# Interface substitutions in a minibinder against RusA

The target was the crossover junction endodeoxyribonuclease RusA.

Target sequence: MRTLDYPVVPVPKPRMTQRDKWQKRPAVMRYRAFCDEVRSRGINLPESDYHVIFVMPMPKSWSKKKQAEMDGKPHQQKPDKDNLEKALLDAIFDDDSRIWDGRVSKVWGTIGMITVRLPE

Starting binder sequence: MTMQMMLASAMASIYNLERKGKLTPAKSARAHALYRELQEMLDEGAPRREFDRVRDELMRLLAQ

Modelled complex:
């Protein structure tokens, strides 16, 4: 297995509207900046047999005790796993209909990060 | 909590401390060596107990 760690904060794909052509909604701007960052780092995936782990930054409002407890545990709240994957696939592929297999996980961590695990 | 998830969170902690300048070069090198050991254990199917022992050593190093 090959592991690649990218210190990029995961961002979900927002619901897009016709007005987003003219309006600069914060969620859309964050999504576009995320896509640019993914492309500039050359983050890539095969069409199958990948494991993407989204490391979500723990809230600063949590106590140090809470953060120590939650570090590495499942992230079981918004944003949704499918919206995080969709944002990443949209940044990498013009057409992701050829993707037919992949594992995606969300975890708590001290900073935002994207870990990709691939066969050799 | 799976070993893959713990591995990802461990690297995030190493990067965080390195960006803050909180790891000496020696501590950073040891942290990365322990991380590579965890990767090898995961890929070779090591017992969870042995993985946890090395992960605990890494967490103790980062807490110094």
């Amino acid at each position: 297995m090959r592991t690649l760690d990218y210190p990029v904060v995961p961002v979900p794909k927002p619901r897009m509207t016709q007005r987003d052509k003219w309006q600069k909604r914060p969620a859309v701007m964050r999504y576009r900046a995320f896509c640019d960052e993914v492309r500039s780092r050359g983050i890539n995936l095969p069409e199958s047999d990948y494991h993407v782990i989204f490391v979500m930054p723990m809230p600063k409002s949590w106590s140090k005790k809470k953060q120590a407890e939650m570090d590495g545990k499942p992230h079981q709240q918004k944003p949704d796993k499918d919206n995080l994957e969709k944002a990443l696939l949209d940044a990498i592929f013009d057409d992701d209909s050829r993707i037919w297999d992949g594992r995606v996980s969300k975890v708590w961590g001290t900073i935002g990060m994207i870990t990709v695990r691939l066969p050799e | 909590m799976t070993m893959q998830m713990m591995l990802a969170s461990a690297m995030a902690s190493i990067y965080n401390l390195e960006r803050k300048g909180k790891l000496t070069p020696a501590k950073s090198a040891r942290a990365h060596a322990l991380y590579r050991e965890l990767q090898e254990m995961l890929d070779e199917g090591a017992p969870r107990r042995e993985f946890d022992r090395v992960r605990d050593e890494l967490m103790r190093l980062l807490a110094q």

Every structure and every judgment of binding below came from computational prediction, not from measurement.

## The middle of helix 1

In step 1, the M11H variant looked like a worse predicted binder than the starting design, which remained the baseline. Binder M11, in helix 1, had rested against target D5 and M113. Histidine formed a hydrogen bond to D5 but lost M113, and the bond from binder Q39 to target T3 also disappeared. The new polar contact apparently did not repay the loss of methionine's flexible, nonpolar packing.

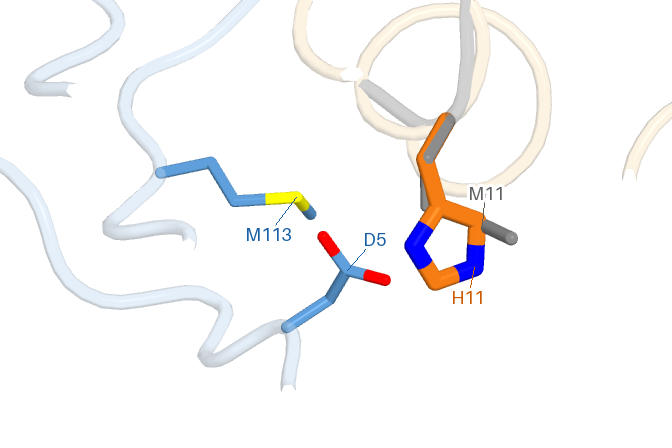
M11H beside target D5 and M113, with the old side chain in gray, the new one in orange and target residues in blue. The close-ups each come from a single predicted structure, whose polar contacts are dashed; the text counts only contacts that most of the models share.

In step 2, the S9V/S13L change sharply decreased predicted affinity. Binder S9 had grazed target D71, G72 and W108, while binder S13 had hydrogen-bonded to target T110. The variant could not be placed reliably on the target. Larger side chains lacking a hydroxyl may have fitted poorly here, but the two substitutions could not be judged separately.

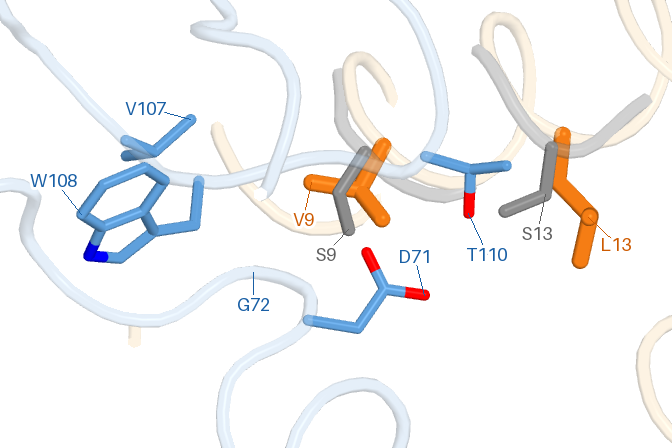
S9V/S13L with target D71, G72, V107, W108 and T110.

## Helix 2 and the binder's N-terminal region

Step 3, S9Q/D43S, brought a large loss of predicted affinity. In helix 2, binder D43 had lain against target M1 and formed a salt bridge with target R117, a pairing that neutral serine cannot make. Glutamine also added length at binder position 9. With no dependable model of the complex, either change could have been responsible.

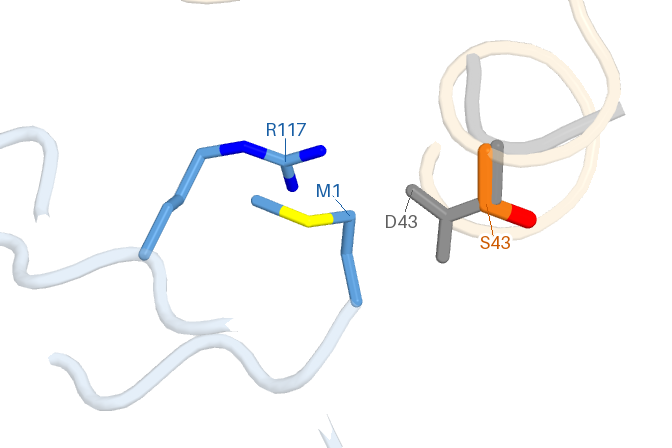
D43S laid onto the earlier design's pose, near target M1 and R117.

Swapping in Y35L at step 4 left a far weaker predicted binder. Binder Y35, in helix 2, had hydrogen-bonded to D5 on a target strand. Leucine has neither tyrosine's reach nor its hydroxyl, and no convincing bound arrangement emerged. This single substitution suggested that the tyrosine helped anchor the helix, although it did not distinguish the value of the hydrogen bond from that of the ring.

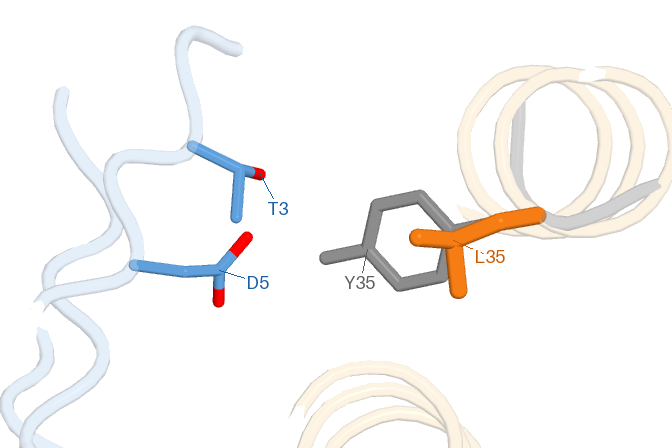
Y35L laid onto the earlier design's pose, near target T3 and D5.

At step 5, the model suggested that M1P left affinity higher than before. The binder's first residue, in a loop, had packed against target G72 and K73. Proline only brushed these and target P74, while binder M5 gained contact with target S105. A compact, rigid terminus may have helped the start of helix 1 settle against the strand. M1P was carried forward as the baseline.

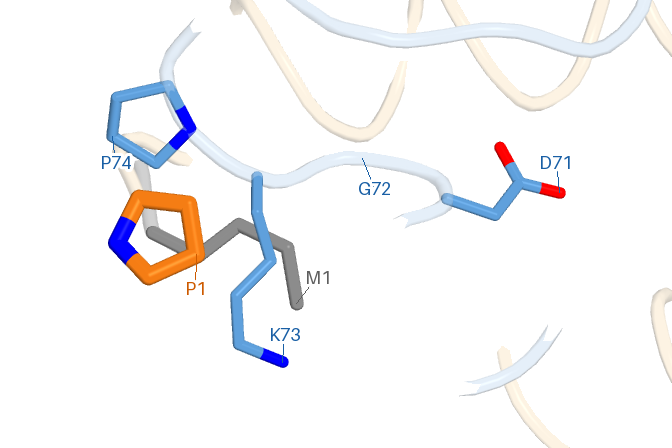
M1P beside target D71, G72, K73 and P74.

## Helix 1 and the target loops

For predicted binding, Q4E/A12V in step 6 was strongly detrimental. Binder Q4 had leaned on target H51 and R117. Binder A12 had sat against target M113, with its backbone hydrogen-bonded to target T110. Such a close approach may leave little room for branched valine, but the variant's placement was uncertain, and the new charge at position 4 could also have contributed.

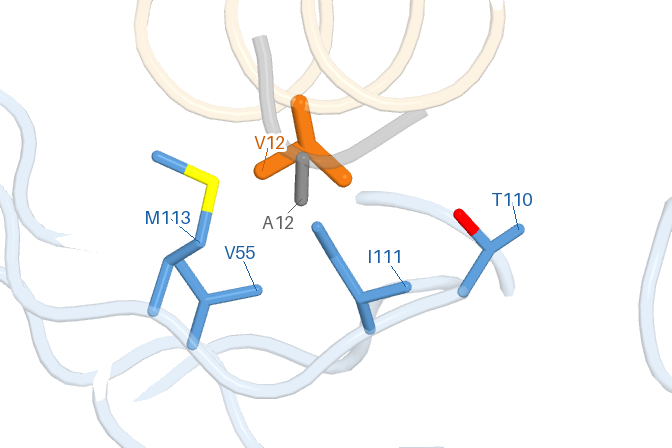
A12V among target V55, T110, I111 and M113.

The S13Q variant of step 7 appeared in the prediction to be a worse binder than the baseline. Binder S13 now made only slight contact with target D71 and T110, and glutamine reached D71 with a hydrogen bond. Binder S9 also gained bonds to that loop. However, binder M5 lost target S105, binder R55 lost its bond to the target D71 backbone, and binder D43 came near the like charge of target E120. These distant costs seemed to outweigh the local gains.

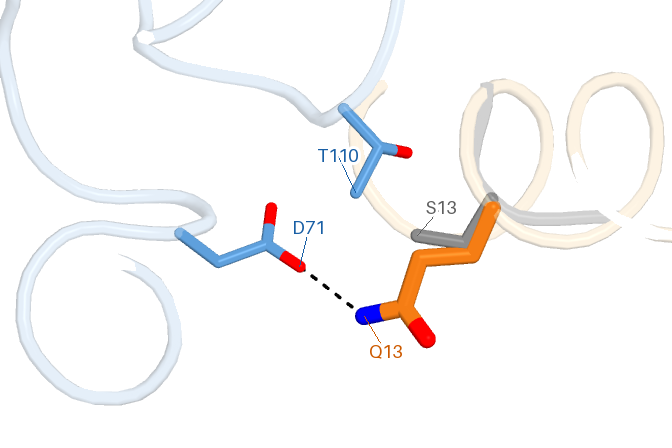
S13Q with target D71 and T110.

In step 8, the M11N/N16F change greatly decreased the binder's computed affinity. Phenylalanine at position 16 covered target T110 and I111, as asparagine had. The short, polar N11 largely withdrew from target D5 and M113. Binder A12 also lost its backbone bond to target T110, and binder Y15 lost its packing against target D5 and M113. The result echoed M11H in suggesting a need for nonpolar reach at position 11, though the bulk of F16 may have shared the blame.

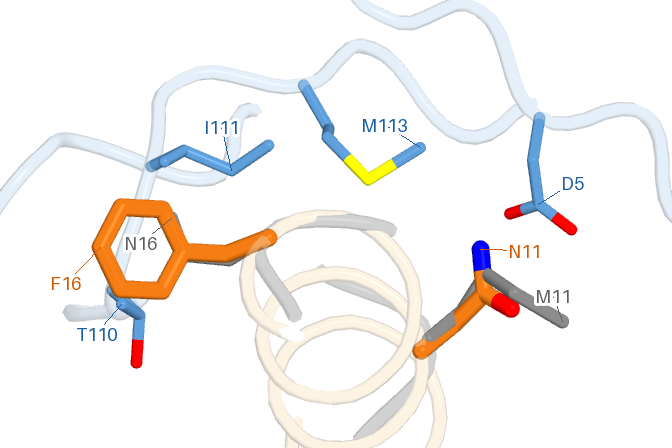
M11N/N16F with target D5, T110, I111 and M113.

## Both helices along the target strands

Step 9, Q39N/L42I, produced a gain in predicted affinity. In helix 2, binder Q39 had hydrogen-bonded to target T3. The shorter asparagine kept that bond, packed against T3 and added a bond to target R117, while isoleucine at binder position 42 touched R117 more lightly than leucine had. An amide bridging both target residues was a plausible source of the gain, although neither substitution was tested alone. Both entered the baseline.

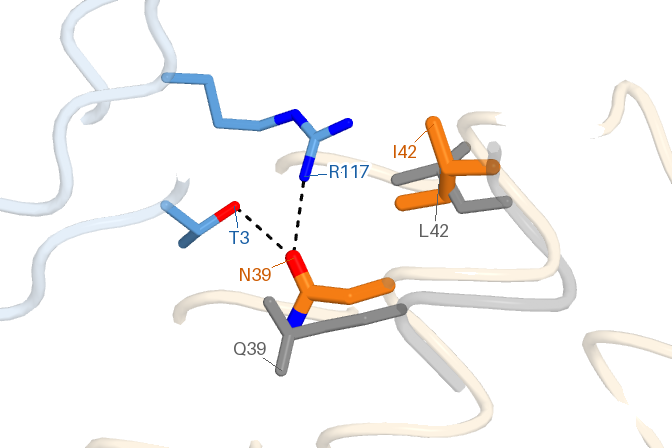
Q39N/L42I beside target T3 and R117.

Introducing A12T/I42E in step 10 was predicted to leave the binder much weaker, and no reliable complex was obtained. Threonine, like valine, put a branched side chain where binder A12 had closely approached target T110 and M113. Glutamate at binder position 42 could in principle have paired with target R117, but nothing showed that it did.

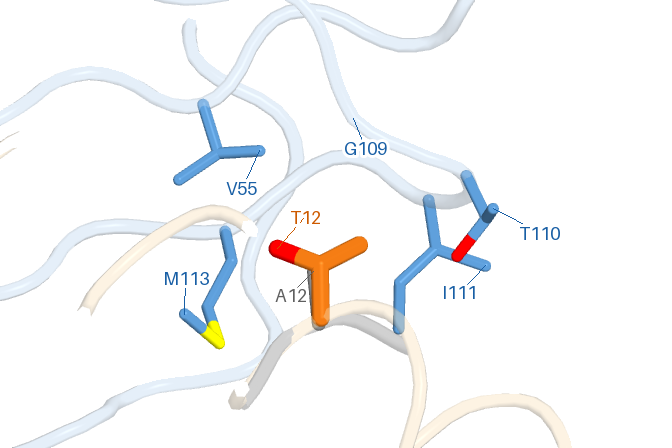
A12T laid onto the earlier design's pose, among target V55, G109, T110, I111 and M113.

For step 11, the model indicated that L7F/A12R left affinity far lower than before. Binder L7, in helix 1, had only skimmed target T3 and R117, whereas binder A12 had been tucked against target M113. The variant had no well-defined binding position. A long, charged arginine was probably hard to accommodate in alanine's place, though the added aromatic ring could not be ruled out as a cause.

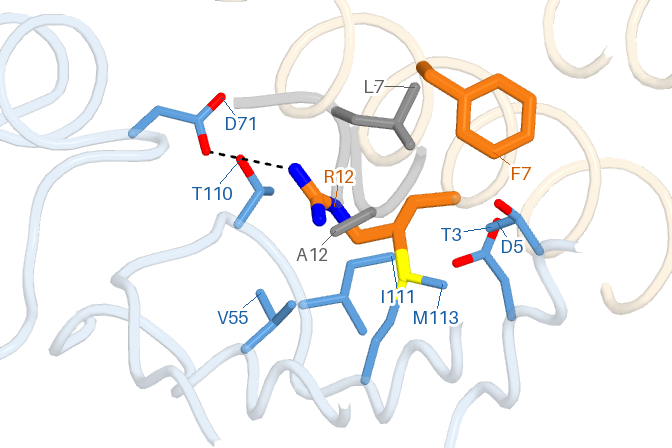
L7F/A12R with target residues including T3, D5, V55, T110 and M113.

In terms of modelled binding, M5E/R19E in step 12 was highly detrimental. Binder M5 had packed against target P74, S105 and V107. Glutamate lost P74 but formed a salt bridge with target R103 and a hydrogen bond to S105. Farther along helix 1, binder R19 had rested on target I111, and its replacement found no stable partner. The new polar bonds may have been too little to offset the lost packing and the cost of drawing a carboxylate out of water.

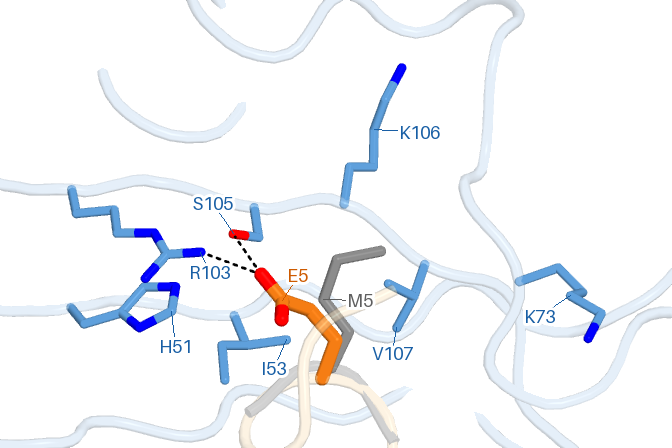
M5E with target residues including H51, I53, R103, S105 and V107.

The A12E variant in step 13 looked like a far worse predicted binder than the baseline and yielded no trustworthy bound structure. This step isolated binder position 12, where alanine had combined packing against target M113 with a backbone bond to target T110. Valine, threonine, arginine and glutamate differ in polarity and charge but are all larger than alanine, so limited space was the simplest shared explanation.

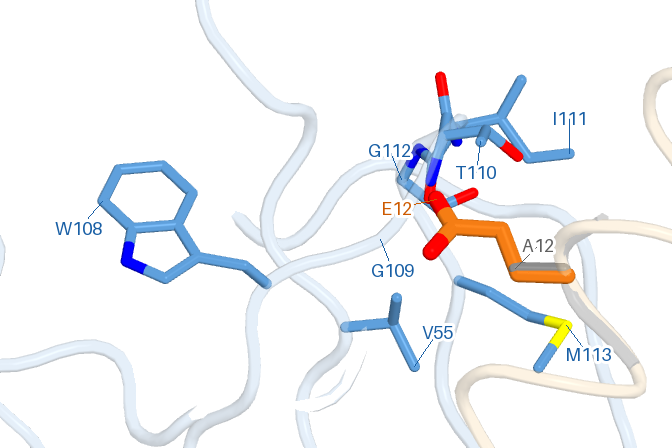
A12E laid onto the earlier design's pose, near target V55 and W108 through M113.

## The length of helix 1

In step 14, the T2Q/S9T change markedly reduced expected affinity. Binder T2, in the terminal loop, had grazed target R103, and glutamine made no lasting contact. Threonine at binder position 9 pressed against target G72 and V107, but binder Q4 lost target H51 and binder M5 lost target P74 and S105. The extra methyl group may have displaced the helix. This fitted the earlier enlargements of S9, although each came with another substitution.

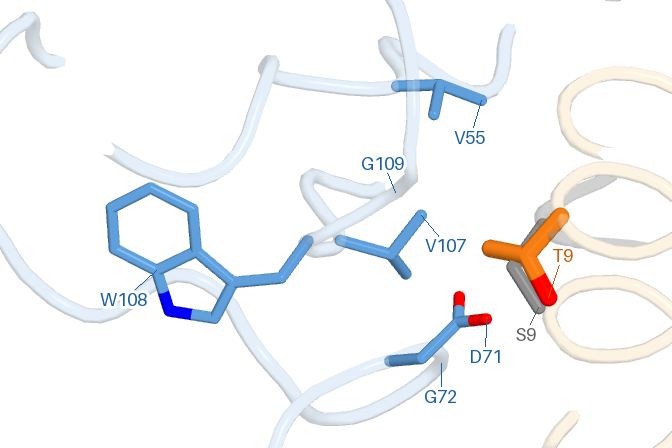
S9T among target V55, D71, G72, V107, W108 and G109.

Step 15, A8F/M11Y, gave a large loss in predicted affinity. Binder A8 had fitted against target I53 and T115, close to where binder M11 met target D5 and M113. Two aromatic rings probably demanded more room than the helix had against these strands. The complex could not be modelled with confidence, and the share of each ring remained unknown.

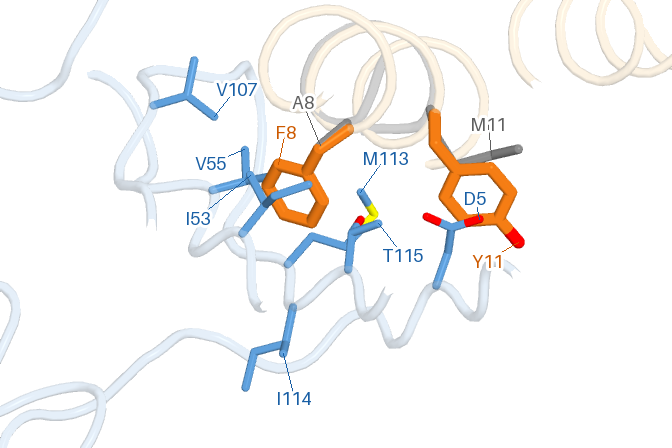
A8F/M11Y laid onto the earlier design's pose, with target residues including D5, I53, M113 and T115.

Swapping in M6L/Y15L at step 16 made a stronger predicted binder. Leucine at binder position 6 settled against target G72, which methionine had only brushed. Binder Y15 had packed against target D5, P7 and M113 and bonded to the D5 backbone, whereas L15 made only light contact with target P7, I111 and M113. The contacts did not readily explain a net gain, and neither leucine could be credited alone. Both joined the baseline.

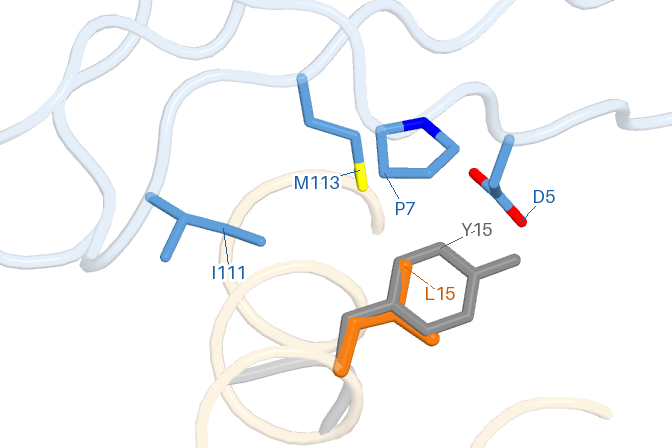
Y15L with target D5, P7, I111 and M113.

At step 17, the model suggested that Q4P left affinity about where it was. Proline kept the contact of binder Q4 with target H51 but lost target R117. Meanwhile, binder I42 gained packing against R117, and binder P1 against target G72. Proline is often tolerated in the first turn of a helix, which may explain the lack of a penalty. The baseline retained Q4.

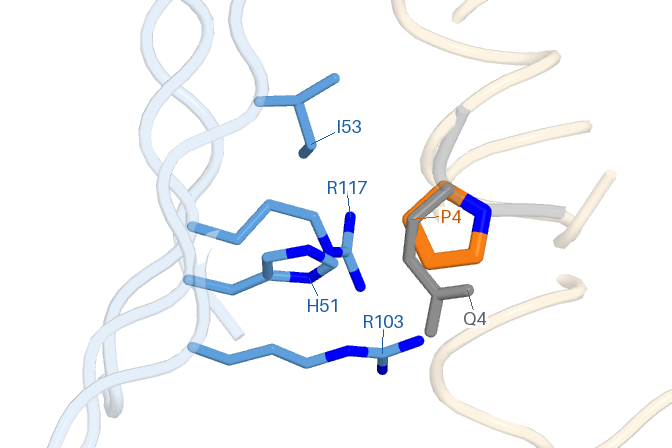
Q4P beside target H51, I53, R103 and R117.

## The interface as a whole

The best design in the series carried M1P/M6L/Y15L/Q39N/L42I. It ranked far above the starting design in predicted binding, and its interface was modelled with confidence.

Final binder sequence: PTMQMLLASAMASILNLERKGKLTPAKSARAHALYRELNEMIDEGAPRREFDRVRDELMRLLAQ

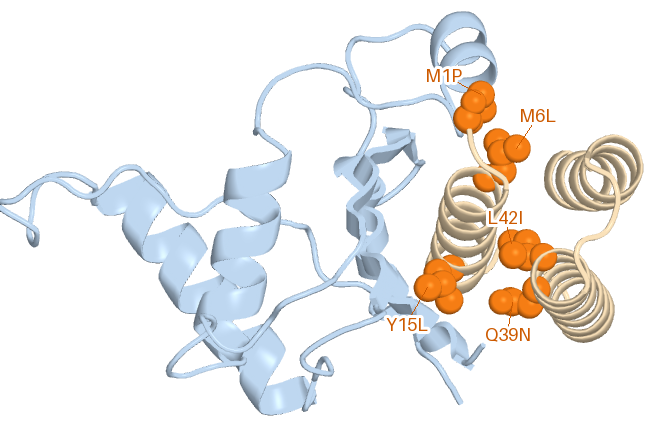
The final complex, with the target in pale blue, the binder in pale orange and side chains that differ from the start as orange spheres.

On binder helix 1, the predictions favored small side chains where the helix ran closest to the target: A8 against target I53 and T115, S9 beside target G72, and A12 and S13 at target T110. The case for small size was clearest at position 12, since positions 8 and 9 were changed only in pairs. Around these, they favored nonpolar packing, with binder M5 on target P74, S105 and V107, and binder M11 reaching target M113. Proline at position 1 and the leucine pair at 6 and 15 were also preferred, while position 4 accepted glutamine or proline.

On binder helix 2, the predictions favored polar partners for the target strands: Y35 bonded to target D5, N39 (introduced with I42) bridging target T3 and R117, and D43 paired with R117. They argued against adding bulk at the small helix 1 positions, replacing Y35 with leucine, or trading methionine packing for polar contacts. A new hydrogen bond or salt bridge was not enough by itself to improve predicted binding to RusA.